# Shaping a nanobody against a plasmid maintenance killer protein

The surface this nanobody covers is a patch of strands and neighbouring loops, with a short helical stretch at one edge, on a plasmid maintenance system killer protein from Corynebacterium. Hydrophobic side chains lie there among acidic and basic ones.

Target sequence: MEFRRNSLRRFHTNGVPPKYIPPELRAAARRKLVMIARATNINDLRIPPANHLERLSGNLDGYYSIRVNAQWRIIFIWTEKGAVDVEFTDYHH

Starting nanobody: QVQLVESGGGLVQAEGSLRLSCLVSGDISGLKAMGWYRQAPGKQREFVARILGNGNTLYADSVRGRFTISKDNSKKTLYLQMGSLQPEDTAVYYCRLTTNDYYWGQGTQVTVSS

Modelled complex:
Amino acid sequence: MEFRRNSLRRFHTNGVPPKYIPPELRAAARRKLVMIARATNINDLRIPPANHLERLSGNLDGYYSIRVNAQWRIIFIWTEKGAVDVEFTDYHH
Amino acid sequence: QVQLVESGGGLVQAEGSLRLSCLVSGDISGLKAMGWYRQAPGKQREFVARILGNGNTLYADSVRGRFTISKDNSKKTLYLQMGSLQPEDTAVYYCRLTTNDYYWGQGTQVTVSS
Repeated sequence: MEFRRNSLRRFHTNGVPPKYIPPELRAAARRKLVMIARATNINDLRIPPANHLERLSGNLDGYYSIRVNAQWRIIFIWTEKGAVDVEFTDYHH
Repeated sequence: QVQLVESGGGLVQAEGSLRLSCLVSGDISGLKAMGWYRQAPGKQREFVARILGNGNTLYADSVRGRFTISKDNSKKTLYLQMGSLQPEDTAVYYCRLTTNDYYWGQGTQVTVSS
């Protein structure tokens, strides 16, 4: 599992929260990162349904996302070796 | 097998420019992305730039506006045009290709002197 930025990698591995992640979302975001790290198939991430796994379009064509809440998502490219370019982002639909 | 060979690294003065190349050989069926990463001494490898299969580009904040990723499908070559280089850009630069698997090149050294 590979991250877009080092601060997000450190958050996943060491629990050091990056400033750009809202404090109230940090526990949920870290749990979602663990789900992505443990997945062996993209469809594993359809559970729980609250993930709202979807494939993105436009500038993010080729990415998947799972929701942390209504506003914030974790996005990534899925490969056979797992997720790459993993990022926490404020995504607007 | 997929092989990636980087070239174009070297020593350059601050504010200078370099163009890195990555020659891709082998079967690239199912190509999802191509990109550049870098690793400075004592640091972890970090993302620099990526181009997706649809042509969309992504850049790390530290290089946006200075670096340009591009590809030439006829030559099976990925490029990184690096401008306004600074000493903190000194690193080994790695080409990466993502299909259902991912592949790394051997790296090419970029050294920016003040």

Every structure here is computed, and every verdict on binding comes from a prediction about the interface, not from a measurement. Residues are numbered sequentially along each chain, without an antibody numbering scheme. Each candidate makes one mutation in the incumbent, the best nanobody so far, and is compared with it.

## Around the target's strands

K32F, in CDR1, is predicted to impair binding. The lysine lies against target I77 and hydrogen bonds to the backbone of target W78. Phenylalanine might seem a good partner for isoleucine, but its ring cannot make that bond, which may explain the loss. The candidate has no reliable pose in which to check this.

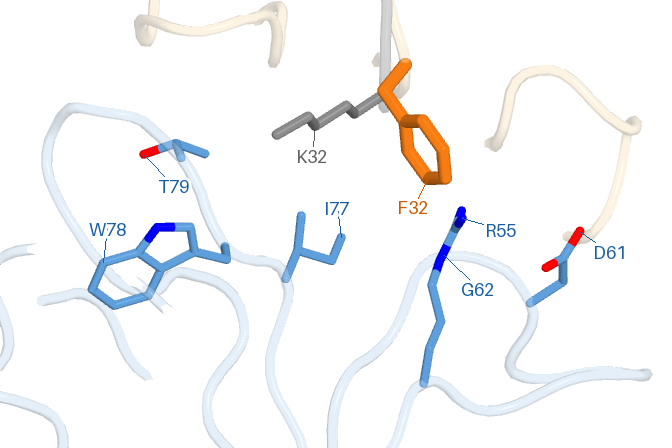
K32F laid onto the incumbent's pose near target I77, W78 and T79, with the old side chain in gray, the new one in orange and target residues in blue. Throughout, dashed lines are the polar contacts of just the one model drawn; the description keeps to bonds found in a majority of the models.

In CDR3, R96K leaves predicted binding about the same. The arginine forms a salt bridge with target E2 and rests on target V84. Lysine keeps the positive charge, but its placement is too uncertain to say whether the bridge survives. The starting nanobody stays the incumbent.

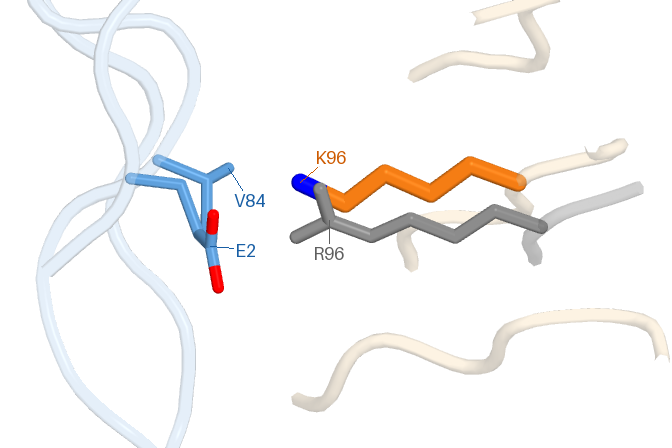
R96K beside target E2 and V84.

Y102T, also in CDR3, brings a predicted loss. The tyrosine packs against target K81, whose long hydrocarbon stem is a suitable surface for a ring. Threonine keeps a hydroxyl but probably lacks the reach and breadth to cover that stem, though the new pose is unresolved.

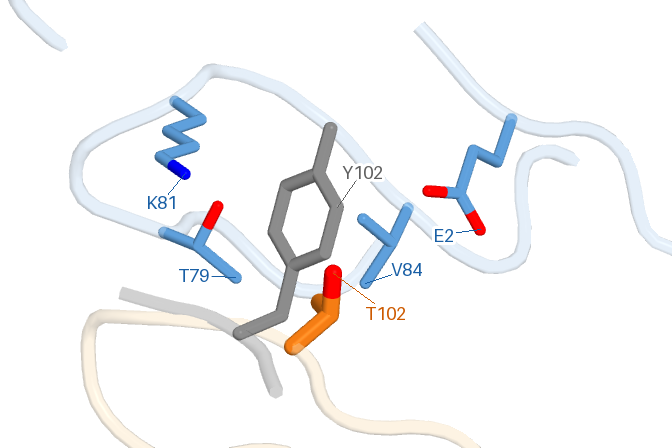
Y102T with target E2, T79, K81 and V84.

The CDR2 mutation L52Y is predicted to destabilize the complex. Leucine sits against the ring of target Y63, on a strand. Tyrosine is longer and more rigid, and may not fit the same space. Without a trustworthy pose for the candidate, crowding remains an inference.

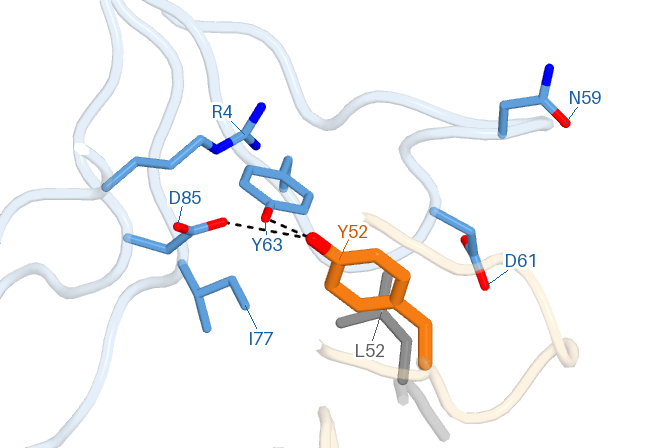
L52Y among target residues including N59, Y63 and I77.

T98I, in CDR3, is predicted to improve binding. Threonine only grazes target T79 and V84, whereas isoleucine packs against both I77 and V84 of the target. It keeps threonine's branched shape while replacing the hydroxyl with a larger hydrocarbon group, which plausibly suits these two nonpolar neighbours. Although nanobody R96 gives up its own contact with V84, this candidate becomes the incumbent.

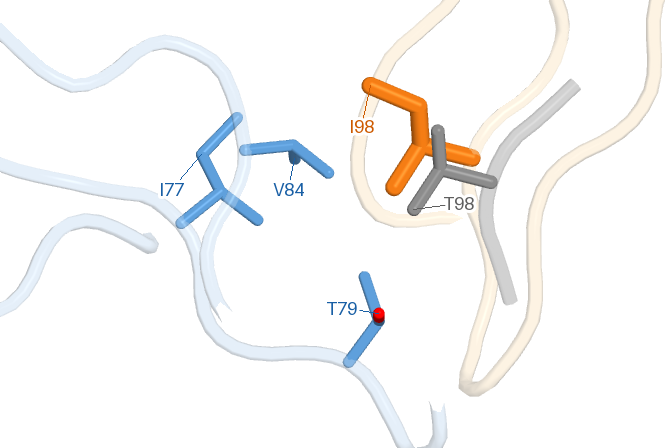
T98I next to target I77, T79 and V84.

A large predicted loss follows R50P in CDR2. The arginine packs on target D85 and forms a salt bridge with it, while also lying near the like charge of target R4. Proline removes the charge, but it also restricts the backbone and has no amide hydrogen to donate. It may therefore distort the base of CDR2, although no dependable pose emerges to show it.

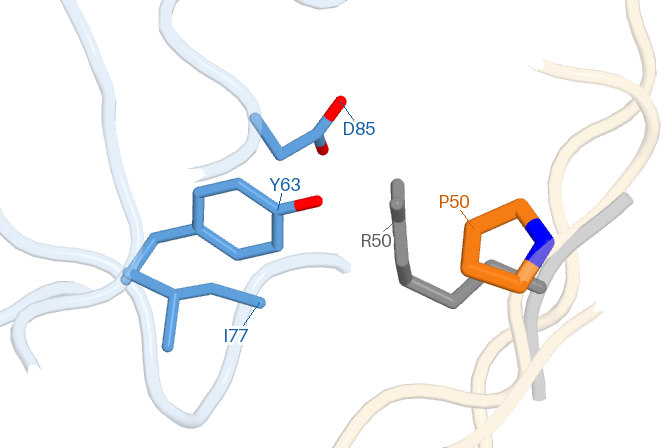
R50P laid onto the incumbent's pose near target Y63, I77 and D85.

## The charged edges of the site

Y102E is predicted to impair binding severely. In the incumbent that carries I98, this tyrosine hydrogen bonds to target E2 and packs on target K81 and V84. Glutamate could in principle pair with K81, but it gives up the ring and may bring a negative charge close to E2. The model cannot place this candidate with confidence.

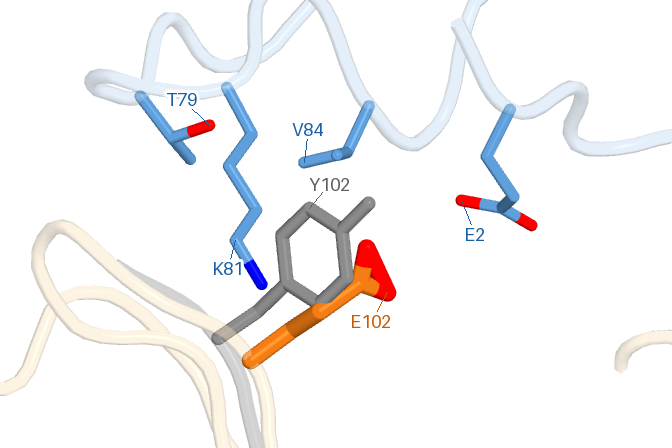
Y102E with target E2, T79, K81 and V84.

Back in CDR2, L58R is predicted to weaken binding. Leucine packs on target Y63, while the arginine instead lies against target R4, putting two positive charges close together. Trading a hydrophobic contact for this pairing is a likely cause of the loss.

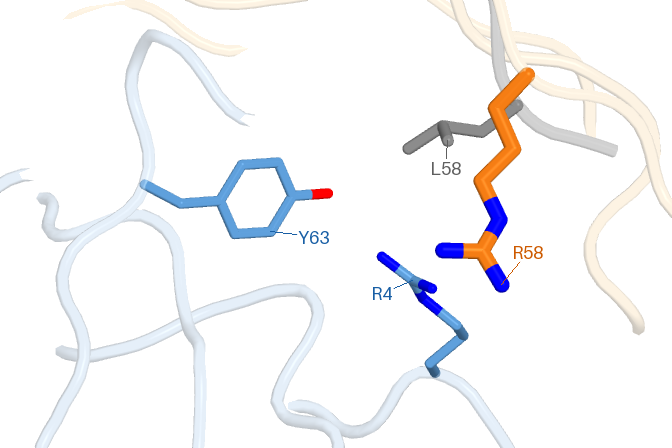
L58R near target R4 and Y63.

Predicted binding is essentially unchanged by D101L in CDR3. Aspartate packs on target K81 and forms a salt bridge with it. Leucine loses both interactions but settles against target E80. The new packing may offset the lost bridge, since exposed charge pairs compete with water and are often worth little. The mutation is not carried forward.

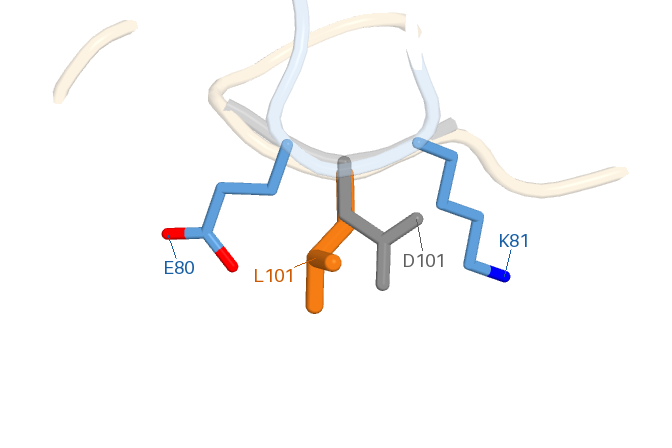
D101L beside target E80 and K81.

Y102R is predicted to destabilize the complex heavily, again leaving no credible pose. Arginine might complement target E2, but it could repel target K81 and is a poor substitute for a ring against target V84. With a small polar residue and both charges all faring worse, tyrosine's combination of flat surface and hydroxyl seems to be what this position needs.

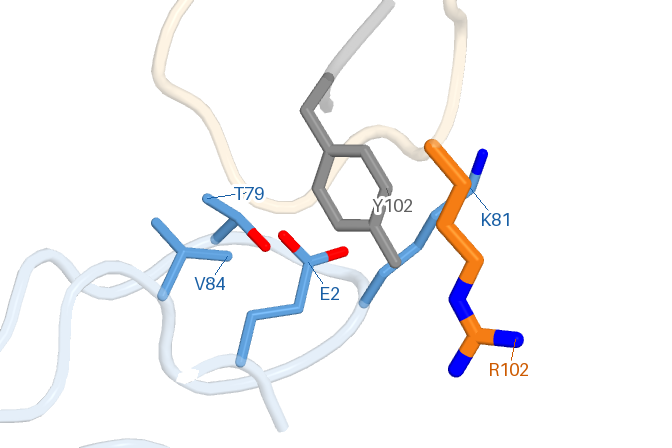
Y102R laid onto the incumbent's pose near target E2, T79, K81 and V84.

## The target's loops facing the CDRs

For N56Y, in CDR2, the result is a large predicted gain. Asparagine hydrogen bonds to the backbone of target G58 and to target N59. Tyrosine exchanges those bonds for packing against N59 and L60 of the same loop. Its neighbours also make new contacts: nanobody N54 bonds to the backbone of target N59, and nanobody L58 packs on target R4.

The ring probably shields the nonpolar L60 better than a small amide can, while N54 maintains a polar link to the loop. This candidate takes over as the incumbent, carrying T98I/N56Y.

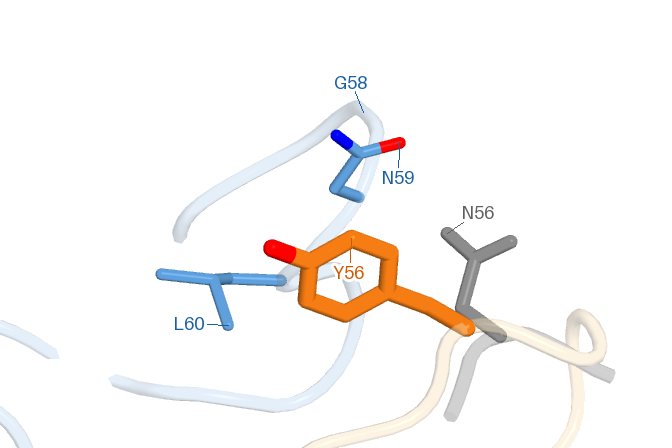
N56Y against target G58, N59 and L60.

With K32W, predicted binding falls sharply. Lysine's stem covers target I77 while its tip bonds to the backbone of target W78. Tryptophan has a hydrogen bond donor too, but it is fixed in a bulky ring system. Neither aromatic replacement yields a convincing pose, which suggests that the site needs a slender, flexible donor.

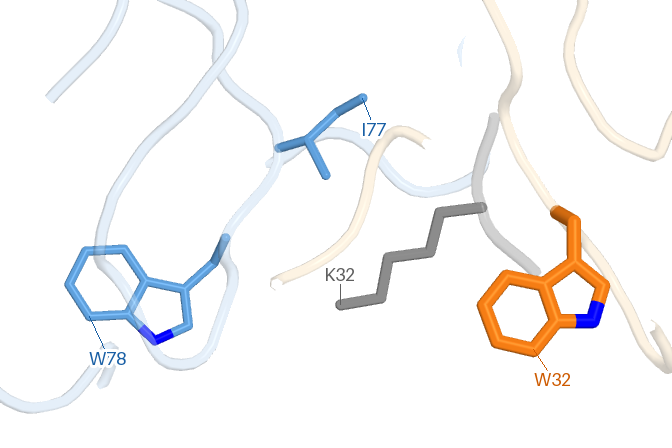
K32W laid onto the incumbent's pose beside target I77 and W78.

N100Y, in CDR3, is predicted to impair binding greatly. Asparagine packs on target E80, and the backbones of the two residues share a hydrogen bond. Tyrosine keeps both interactions, so the contacts do not explain the loss.

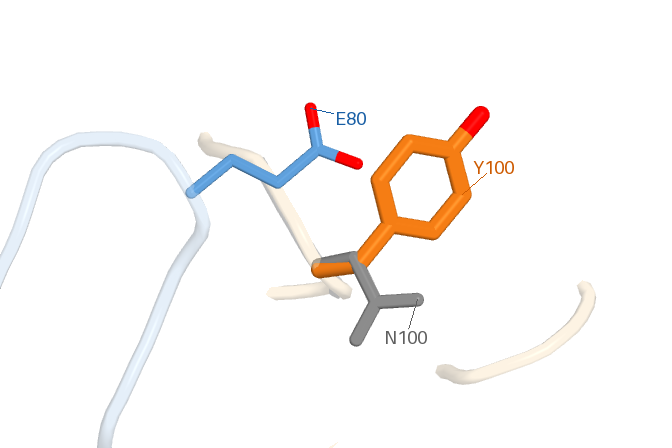
N100Y beside target E80.

Changing the new CDR2 tyrosine, through Y56R, produces a large predicted loss. Arginine still packs on target N59 but no longer on target L60, and nanobody L58 loses its contact with target R4. Both asparagine and arginine miss L60, supporting the idea that tyrosine's advantage comes from covering that leucine.

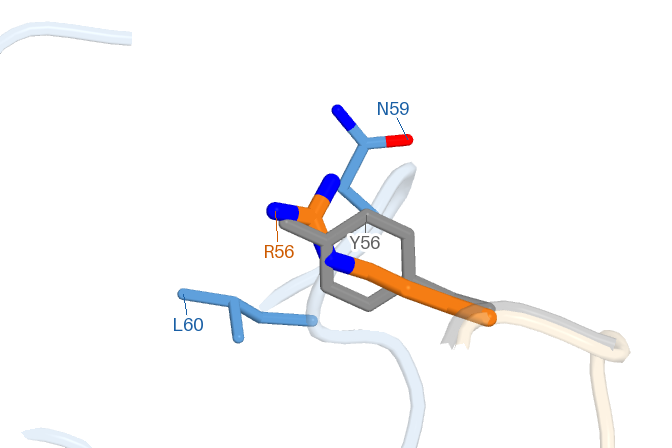
Y56R with target N59 and L60.

## The nonpolar contacts and their acidic neighbours

L58F is predicted to destabilize the complex substantially. In this incumbent the leucine packs on target R4, and phenylalanine keeps that contact while adding target L60 and Y63. The extra contacts give no obvious reason for a loss. Perhaps the ring fits awkwardly in a space that neighbouring CDR2 residues already help to fill. Both larger replacements at this position fare worse than leucine.

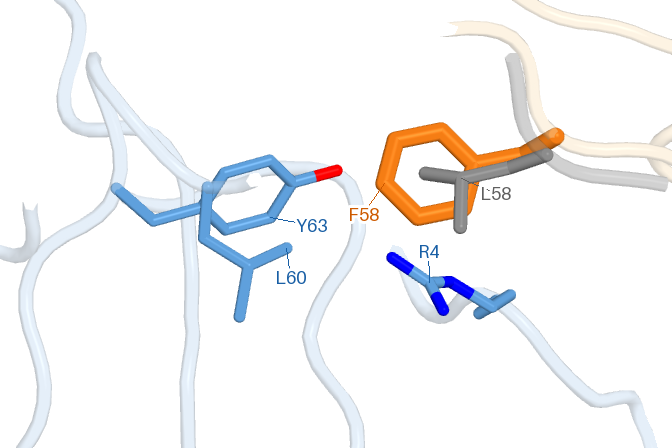
L58F among target R4, L60 and Y63.

The nearby mutation L52F carries a steep predicted loss. Leucine now reaches both L60 and Y63 of the target, while phenylalanine retains only Y63. Nanobody N54 also loses its bond to the backbone of target N59, and nanobody L58 comes off target R4. The ring seems to disturb the seating of CDR2. Together with L52Y, this points to aromatic shape as the problem, with or without a hydroxyl.

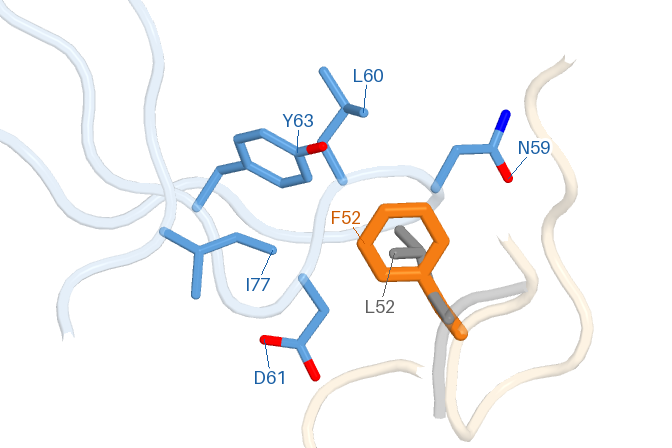
L52F near target residues including N59, L60 and Y63.

R50L is predicted to stabilize the complex. Leucine keeps the packing against target D85 but drops both the salt bridge to it and the close approach to the positive charge of target R4. Relief of that repulsion may outweigh the lost bridge. The result also suggests that proline's trouble here lies in its shape or backbone effects, since the charge is dispensable. This candidate is the new incumbent, with T98I/N56Y/R50L.

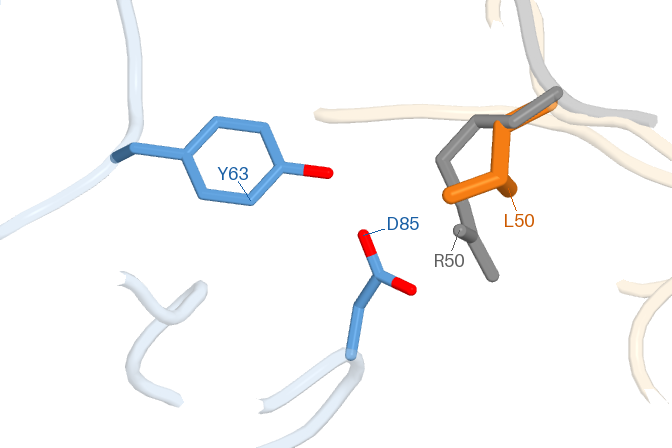
R50L beside target Y63 and D85.

D101G is predicted to impair binding. Aspartate packs on target K81 and pairs with its charge, despite sitting close to the acidic target E80. Glycine makes no lasting contact with the target, and nanobody Y102 loses its packing on target V84. Since leucine is tolerated here, the loss probably reflects a missing side chain and a looser CDR3 more than the missing charge.

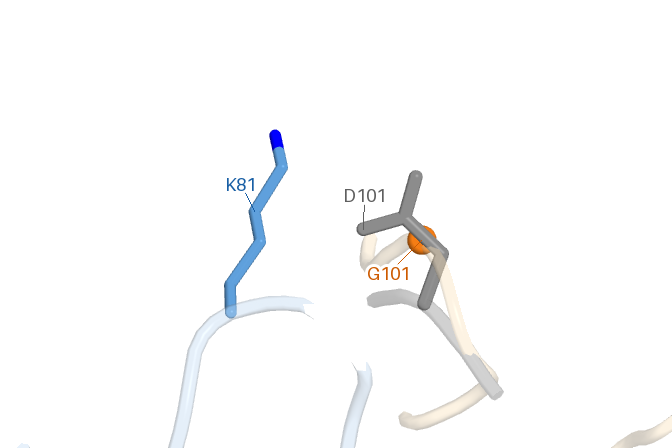
D101G next to target K81.

## What this target wants from a binder

The best design carries R50L/N56Y/T98I. It is predicted to bind far better than the starting nanobody, and its interface is modelled with confidence.

Final nanobody: QVQLVESGGGLVQAEGSLRLSCLVSGDISGLKAMGWYRQAPGKQREFVALILGNGYTLYADSVRGRFTISKDNSKKTLYLQMGSLQPEDTAVYYCRLITNDYYWGQGTQVTVSS

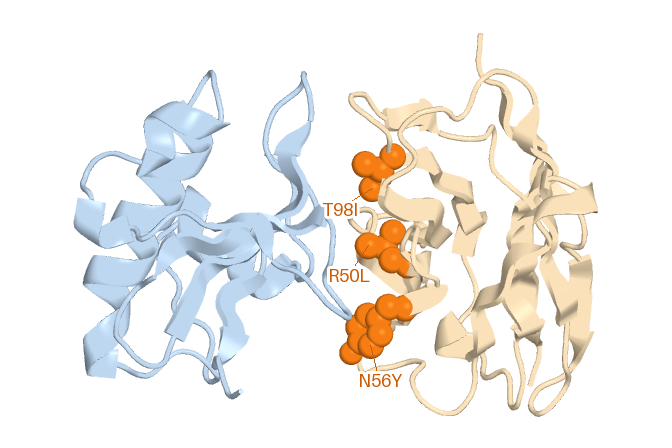
The whole final complex, with the target in pale blue, the nanobody in pale orange and the side chains that differ from the start as orange spheres.

The predictions favor close-fitting cover for the target's hydrophobic residues. In the nanobody, that means tyrosine at 56 over target N59 and L60, the largest predicted gain, and isoleucine at 98 against target I77 and V84. Leucine is the preferred residue among those tried at 50, 52 and 58, where it meets target D85, the L60 and Y63 pair, and R4 respectively.

They also favor keeping the nanobody residues that combine packing with a hydrogen bond: K32 at target I77 and W78, N100 at target E80, and Y102 at target E2, K81 and V84. Position 101 appears to need a side chain, though not necessarily an acidic one, and 96 tolerates lysine in place of the arginine that pairs with target E2. Nanobody N54 bonds to the backbone of target G58 and N59, while the framework residues Q44, F47 and D61 meet target R9, R4 and R5 respectively, but none of these four positions is varied.

The predictions argue against the aromatic replacements tried at nanobody positions 32, 52, 58 and 100, against proline at 50 and glycine at 101, and against a small or charged residue at 102. They also disfavor arginine at 56, and at 50 and 58, where it comes close to target R4. On this surface, they favor a side chain that fits its neighbours over one that merely adds bulk or offers a salt bridge.